The target is a cold shock protein from Eubacteriales.

Target sequence: MSSYTGTVKWFNQEKGYGFISANDGQDVFVHHSQVKEKGTDKDLHEGENVSFSIGEGEKGPMAINVQKI

Starting minibinder sequence: MSEEELEELDERLLLLRRSRMIRAMGELMSEFQRLAKRLRRAKASSRETKRALRKMARRDIRELRRVARRQGLSSKFYVEMWRDVAESVINQ

Folding the sequences together gives this model.
Amino acid sequence: MSSYTGTVKWFNQEKGYGFISANDGQDVFVHHSQVKEKGTDKDLHEGENVSFSIGEGEKGPMAINVQKI
Amino acid sequence: MSEEELEELDERLLLLRRSRMIRAMGELMSEFQRLAKRLRRAKASSRETKRALRKMARRDIRELRRVARRQGLSSKFYVEMWRDVAESVINQ
């Protein structure tokens, strides 16, 4: 329901997961499977700006429906 | 309080504890990345930089274990992820 923006803080390309720092100050997990396909690149990179919703994951809050902006 | 209400409360408390773990990891990661940037900007040798970062990473792992214990959570996942973060930053 809520929409957030943030910046990729760190991302492990081999394992396909990382952290996003939301603009409201919280950190959330991200998995590459949550990145919306808009082009050919599903990987996230440190410093990229993204929009996303926050859901509840098994290990903590996680980003869902992540879109590069 | 019904059994269903107690289960919902337990689930909400678990989510809160997991959220506290993520907050702790985020704070440690920010400090670690800042230390790495400072050392590289100051032109410390590669050996000095890696030594300082490895020392900090060991301290961070101990802190993550303490937070996990306080939250009643296994530290294994968070420590493994932290090692991935630290290795990535150290080898930049």

All structures and binding effects described here are computed rather than measured.

The first candidate carries L15→R in binder helix 1, where leucine rests against target E56. Incorporating this mutation is predicted to boost affinity over the starting design. Arginine keeps the contact, and binder S88 gains a hydrogen bond to target W10. A positive side chain plausibly suits the acidic neighbour, although no salt bridge appears. This candidate becomes the reference, the best design so far, on which further mutations are made and judged.

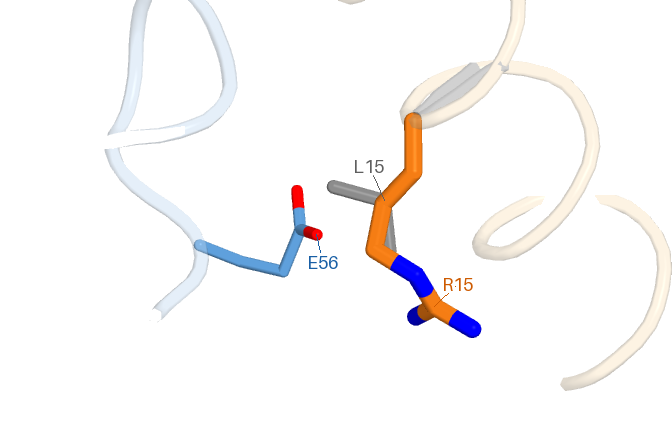
L15→R beside target E56, with the old side chain in gray, the new one in orange and target residues in blue. Each close-up shows one of several predicted models, with close polar atoms joined by dashes; some don't hold up in repeat predictions, and the text doesn't count them.

In binder helix 3, F77→E replaces a ring lying against target F29 and K59. With glutamate in place, predicted binding stays about level. It touches only K59, while binder M81 loses contact with target W10, G18 and F19 and reaches K59. A favourable charge may offset the lost packing. The reference keeps F77.

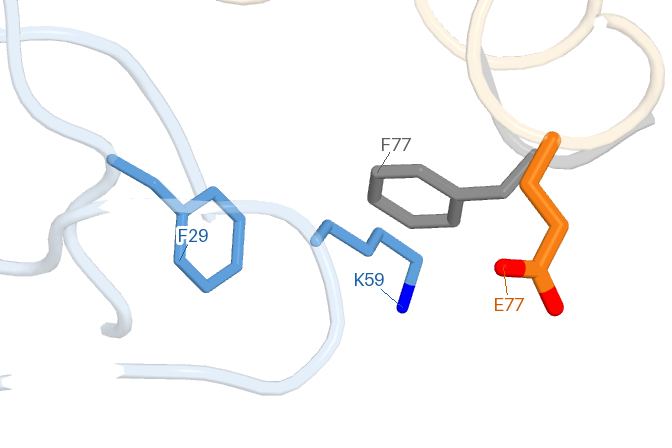
F77→E with target F29 and K59.

R18→H alters a helix 1 arginine that lies along target E58, K59 and G60 and hydrogen-bonds to the E58 backbone. The resulting binder is predicted to be far weaker than the reference. Histidine reaches only K59, and binder Y78 loses its packing and backbone hydrogen bond with that lysine. Histidine is probably too short to secure this stretch of the target, and R18 stays.

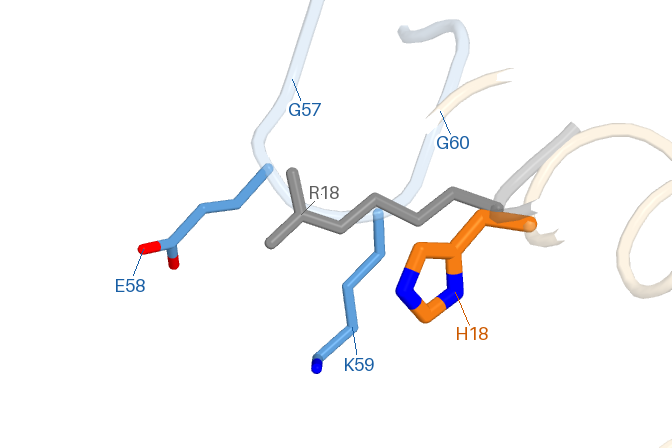
R18→H with target G57, E58, K59 and G60.

S30→W replaces a helix 1 serine that hydrogen-bonds to target K9. This candidate is expected to be a poorer binder than the reference. Tryptophan only grazes K9, apparently giving up a polar contact without useful packing in return. Serine is retained.

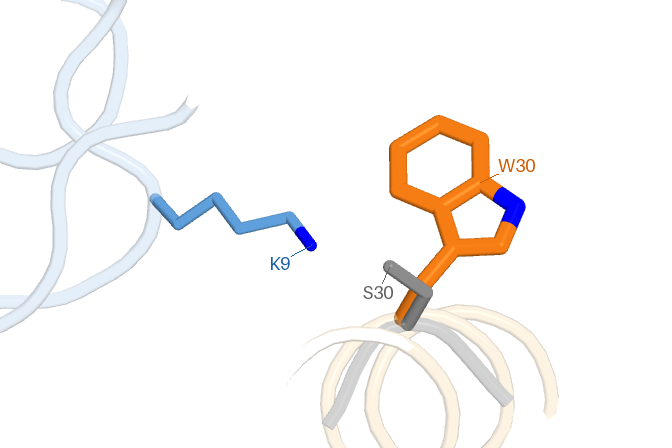
S30→W beside target K9.

The adjacent binder methionine, changed by M29→I, contacts target K9, W10 and F19. Incorporating isoleucine is predicted to raise affinity. It retains K9 and F19 but leaves W10. Elsewhere, binder I22 gains target V28 and G60, binder D84 settles against target Y17, and binder M81 loses target W10 and G18. The compact, β-branched side chain may let the surrounding helices seat better. I29 joins R15 in the reference.

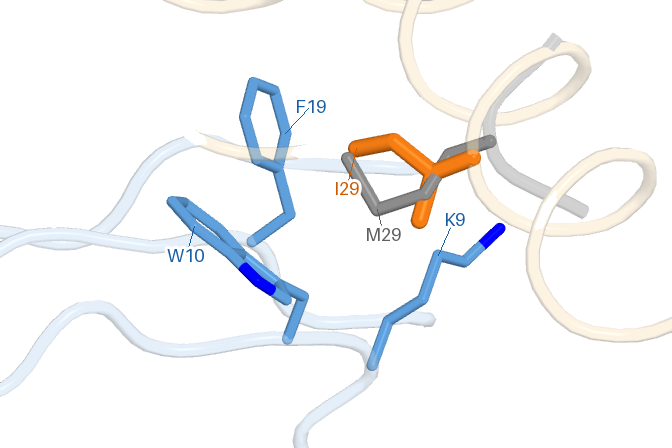
M29→I among target K9, W10 and F19.

I29→L exchanges that isoleucine, which touches target K9 and F19, for its isomer. With leucine in place, computed binding falls. Leucine touches both residues and W10 as well, just as methionine does. Side-chain shape therefore seems to matter more here than reaching W10, and I29 stays.

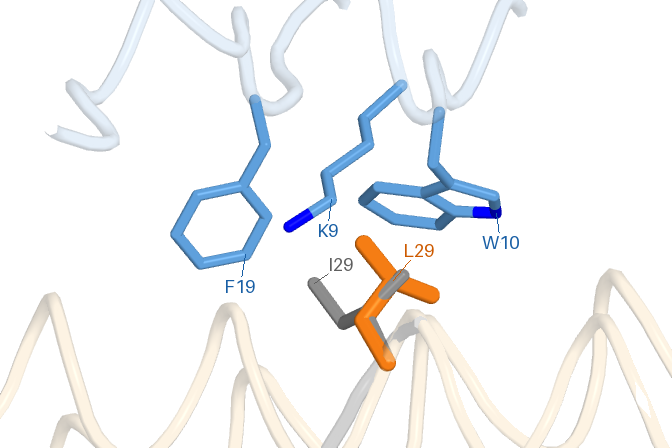
I29→L among target K9, W10 and F19.

I22→M changes a helix 1 residue nestled against target F19, D27, V28, G60 and P61. The methionine-bearing binder is modelled as weaker than the reference. It keeps target F19, G60 and P61 but trades D27 and V28 for F29. A flexible chain may fill this site less firmly, and the mutation is dropped.

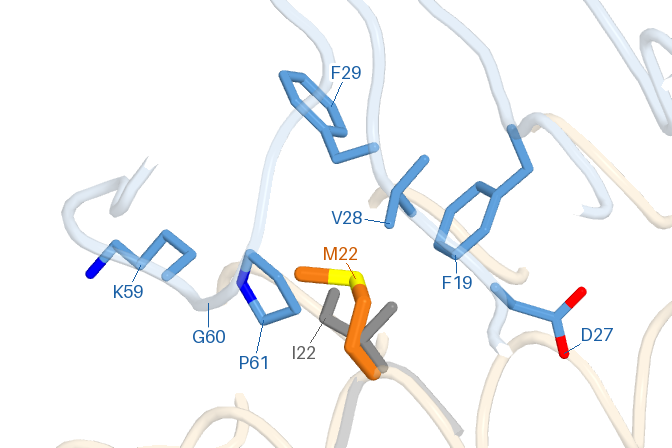
I22→M with target F19, D27, V28, F29, G60 and P61.

The next candidate combines I22→F with M81→Y. Binder I22 contacts target F19, D27, V28, G60 and P61, while M81 in helix 3 meets the target's aromatic Y17, F19 and F29. The pair is expected to give a far poorer binder. F22 exchanges target D27 for F29 and K59, and Y81 adds target W10 and hydrogen bonds to the G18 and F19 backbone. These richer contacts do not explain the result. Two new rings may crowd the same surface, but neither mutation can be blamed alone, and neither is kept.

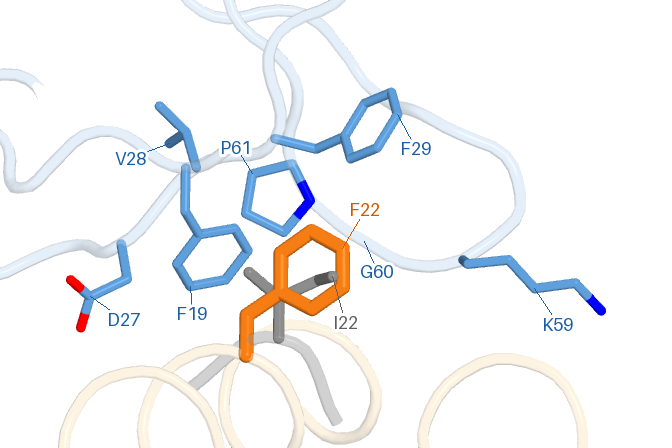
I22→F with target F19, D27, V28, F29, K59, G60 and P61.

I22→Y is paired with F77→E, replacing the same isoleucine and a phenylalanine that now touches only target K59. Incorporating both is predicted to boost affinity. Y22 spans target F19, D27, F29, K59, G60 and P61, and E77 adds a salt bridge to K59. Binder R23 gains a hydrogen bond to the target G25 backbone and binder K37 a salt bridge to target E46, while binder M25 leaves target F19. Tyrosine plausibly suits an aromatic patch with a polar rim. The earlier neutrality of F77→E also points toward tyrosine, although I22→Y is not tested alone. Both mutations enter the reference.

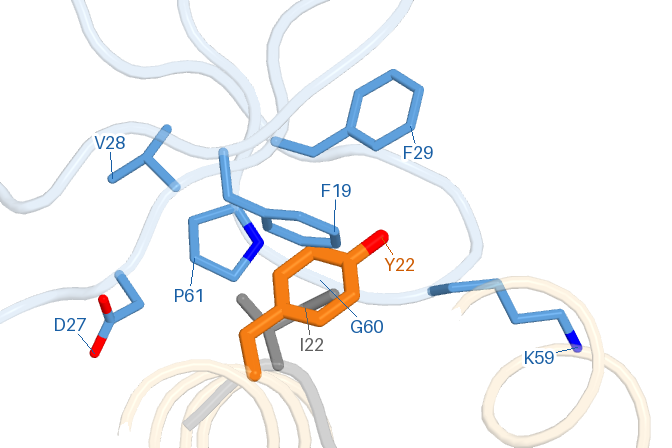
I22→Y with target F19, D27, F29, K59, G60 and P61.

S19→I and Y22→K together replace that tyrosine and a helix 1 serine touching target P61. With both in place, predicted binding falls sharply. I19 still meets P61, and K22 lies on target F19 and F29 while hydrogen-bonding to the K59 and P61 backbone. Binder R15, R18 and R23 each lose a contact, with target E56, E58 and G25 respectively. Losing the ring's broad packing is a plausible cause, though the two effects cannot be separated. The reference is unchanged.

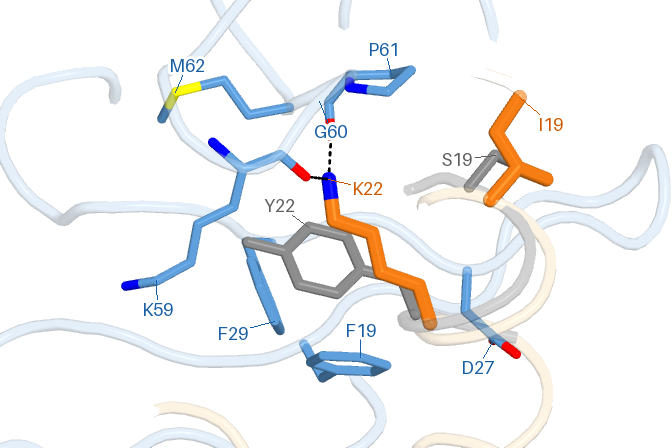
Y22→K and S19→I with target F19, D27, F29, K59 and P61.

Q33→W replaces a helix 1 glutamine that hydrogen-bonds to the backbone of target K9. This binder is predicted to be far weaker than the reference. No reliable bound arrangement emerges, so its contacts are unknown. The bulky ring may both forfeit the hydrogen bond and obstruct docking. Q33 stays.

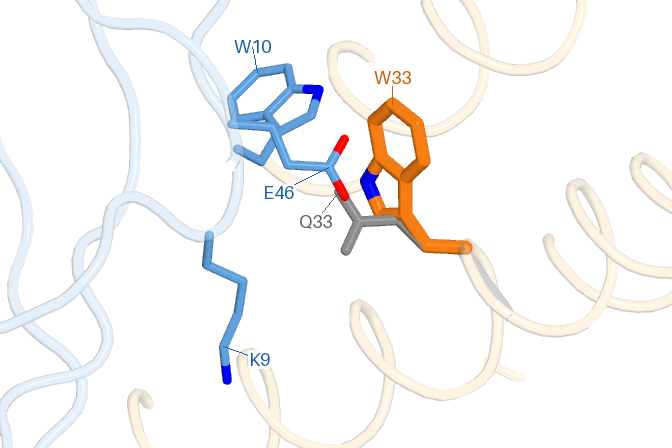
Q33→W, laid onto the earlier design's pose, with target K9, W10 and E46.

R23→K changes a helix 1 arginine that forms a salt bridge with target D27, hydrogen-bonds to the G25 backbone and sits near the like-charged K9. The candidate is expected to bind on par with the reference. Lysine preserves both bonds, suggesting that either long, positive side chain serves. The reference keeps arginine.

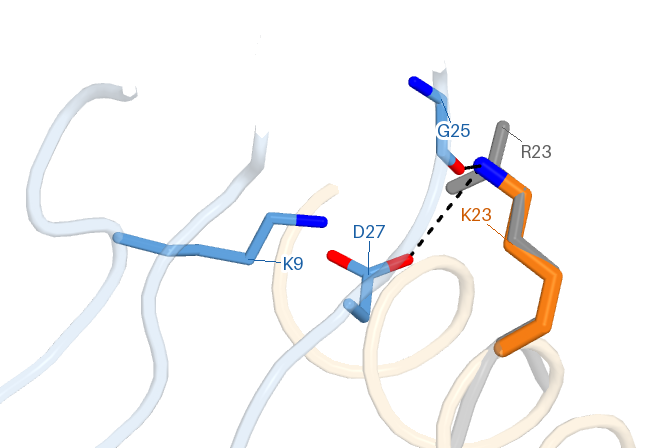
R23→K with target K9, G25 and D27.

I29→N puts an amide where binder isoleucine lies against target K9 and F19. Incorporating it is predicted to reduce affinity greatly. The complex cannot be modelled with confidence, but a small polar group is presumably a poor partner for a phenyl ring and the aliphatic part of a lysine. Isoleucine is retained.

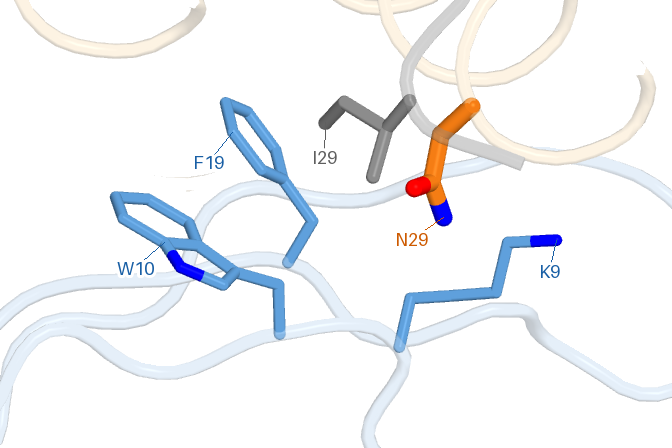
I29→N with target K9, W10 and F19.

E77→W replaces the binder glutamate that rests on target K59 and pairs with its charge. With tryptophan in place, modelled binding falls. The indole touches target F29 and K59 without a salt bridge. Since phenylalanine also lacks a charge yet matched glutamate earlier, the extra bulk may be the difficulty. E77 stays.

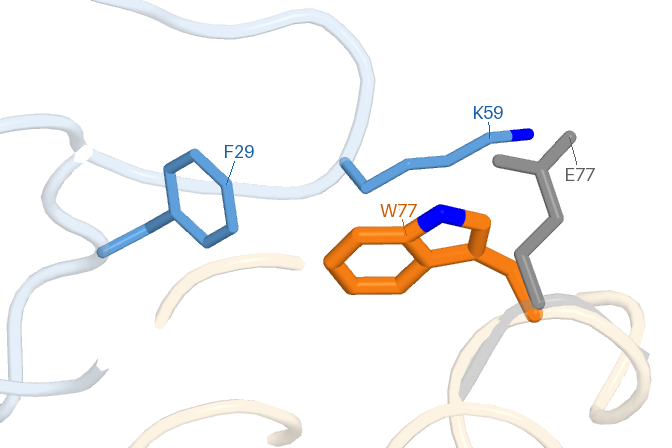
E77→W with target F29 and K59.

R23→A accompanies V85→L, changing the binder arginine bonded to target G25 and D27 and a helix 3 valine seated on target W10. The double mutant is predicted to be a far weaker binder. A23 scarcely reaches D27, and L85 still meets W10. Binder S19, Y22 and D84 lose their packing against target P61, D27 and W10 respectively. Either the lost polar bonds or a disturbed fit at W10 could be responsible, and neither mutation is kept.

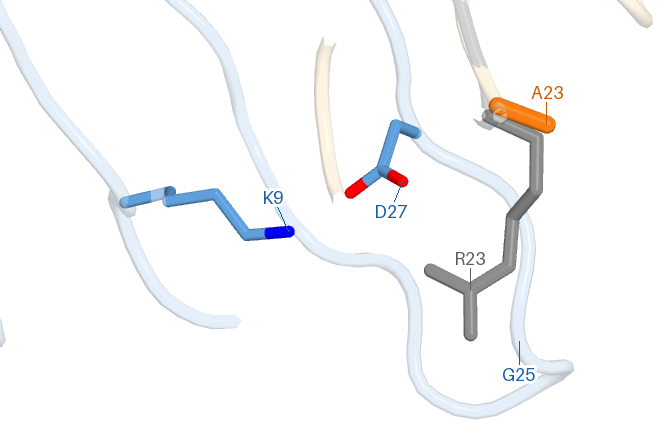
R23→A with target K9, G25 and D27.

E77→Q neutralises the binder glutamate paired with target K59. Binding is expected to be comparable to that of the reference. Glutamine stays against K59 without the salt bridge, which suggests that the charge pair contributes little. The reference retains glutamate.

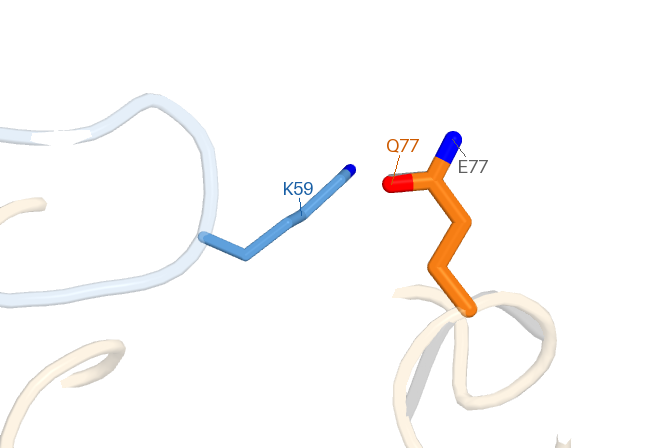
E77→Q beside target K59.

Y22→L and M81→K alter two binder residues that share target F19 and F29, with tyrosine also covering D27 and K59 through P61, and methionine meeting Y17. Incorporating both is predicted to reduce affinity steeply. L22 loses target D27 and K59, and K81 loses target F19. Reduced coverage and a charge on the aromatic face could each be costly, but their shares are unresolved. Both are discarded.

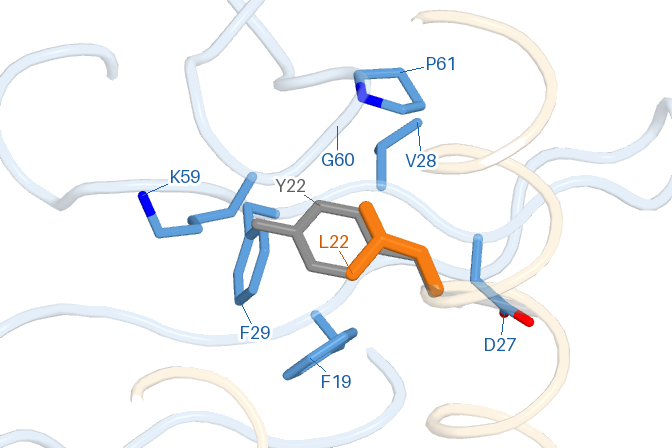
Y22→L with target F19, D27, F29, K59, G60 and P61.

V85→L alone enlarges the binder valine lying on target W10. With leucine in place, predicted binding falls sharply. L85 keeps that contact, but binder D84 again loses target W10, and binder Y22 loses target D27. The longer side chain probably shifts how the helices sit, and V85 stays. This mutation could account for the earlier result with R23→A, leaving the cost of alanine unknown.

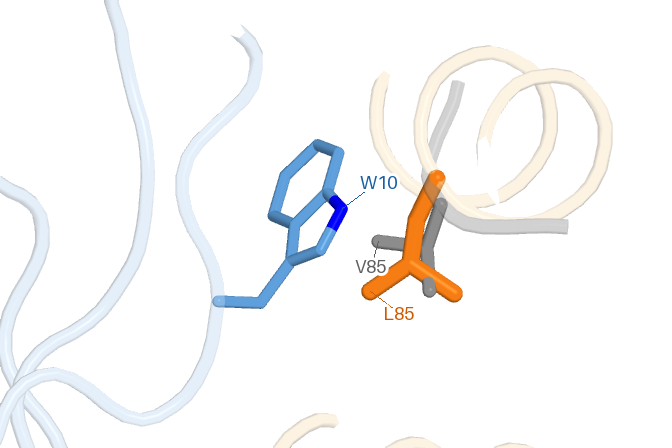
V85→L beside target W10.

The best design overall carries L15→R, I22→Y, M29→I and F77→E. It is predicted to bind far better than the starting design, and its interface is modelled with confidence.

Final sequence: MSEEELEELDERLLRLRRSRMYRAMGELISEFQRLAKRLRRAKASSRETKRALRKMARRDIRELRRVARRQGLSSKEYVEMWRDVAESVINQ

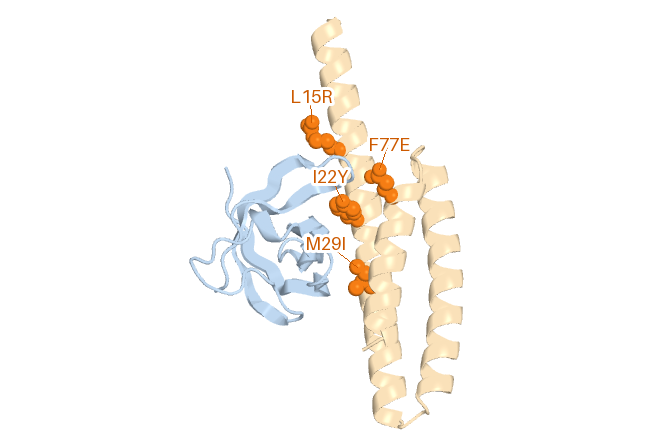
The whole final complex, with the target in pale blue, the binder in pale orange and side chains that differ from the start as orange spheres.

The predictions favour a binder that covers the target's aromatic face, W10, Y17, F19 and F29, with closely fitted side chains from helices 1 and 3. On the binder, this means isoleucine at 29 and valine at 85, both β-branched, and neither replaceable even by leucine. Tyrosine at 22 and methionine at 81 complete the cover, although the evidence for them comes from paired mutations.

Around this core, the favoured binder has long arginines at 15 and 18, facing target E56 and the E58–K59 loop, and keeps S30 and Q33 hydrogen-bonded to target K9. Binder position 23 accepts arginine or lysine opposite target D27, and position 77 accepts glutamate, glutamine or, in an earlier background, phenylalanine beside target K59. The predictions disfavour tryptophan at binder positions 30, 33 and 77, histidine at 18, methionine at 22, asparagine at 29 and added bulk at 85. On this surface, a side chain's fit appears to matter more than how many residues it touches.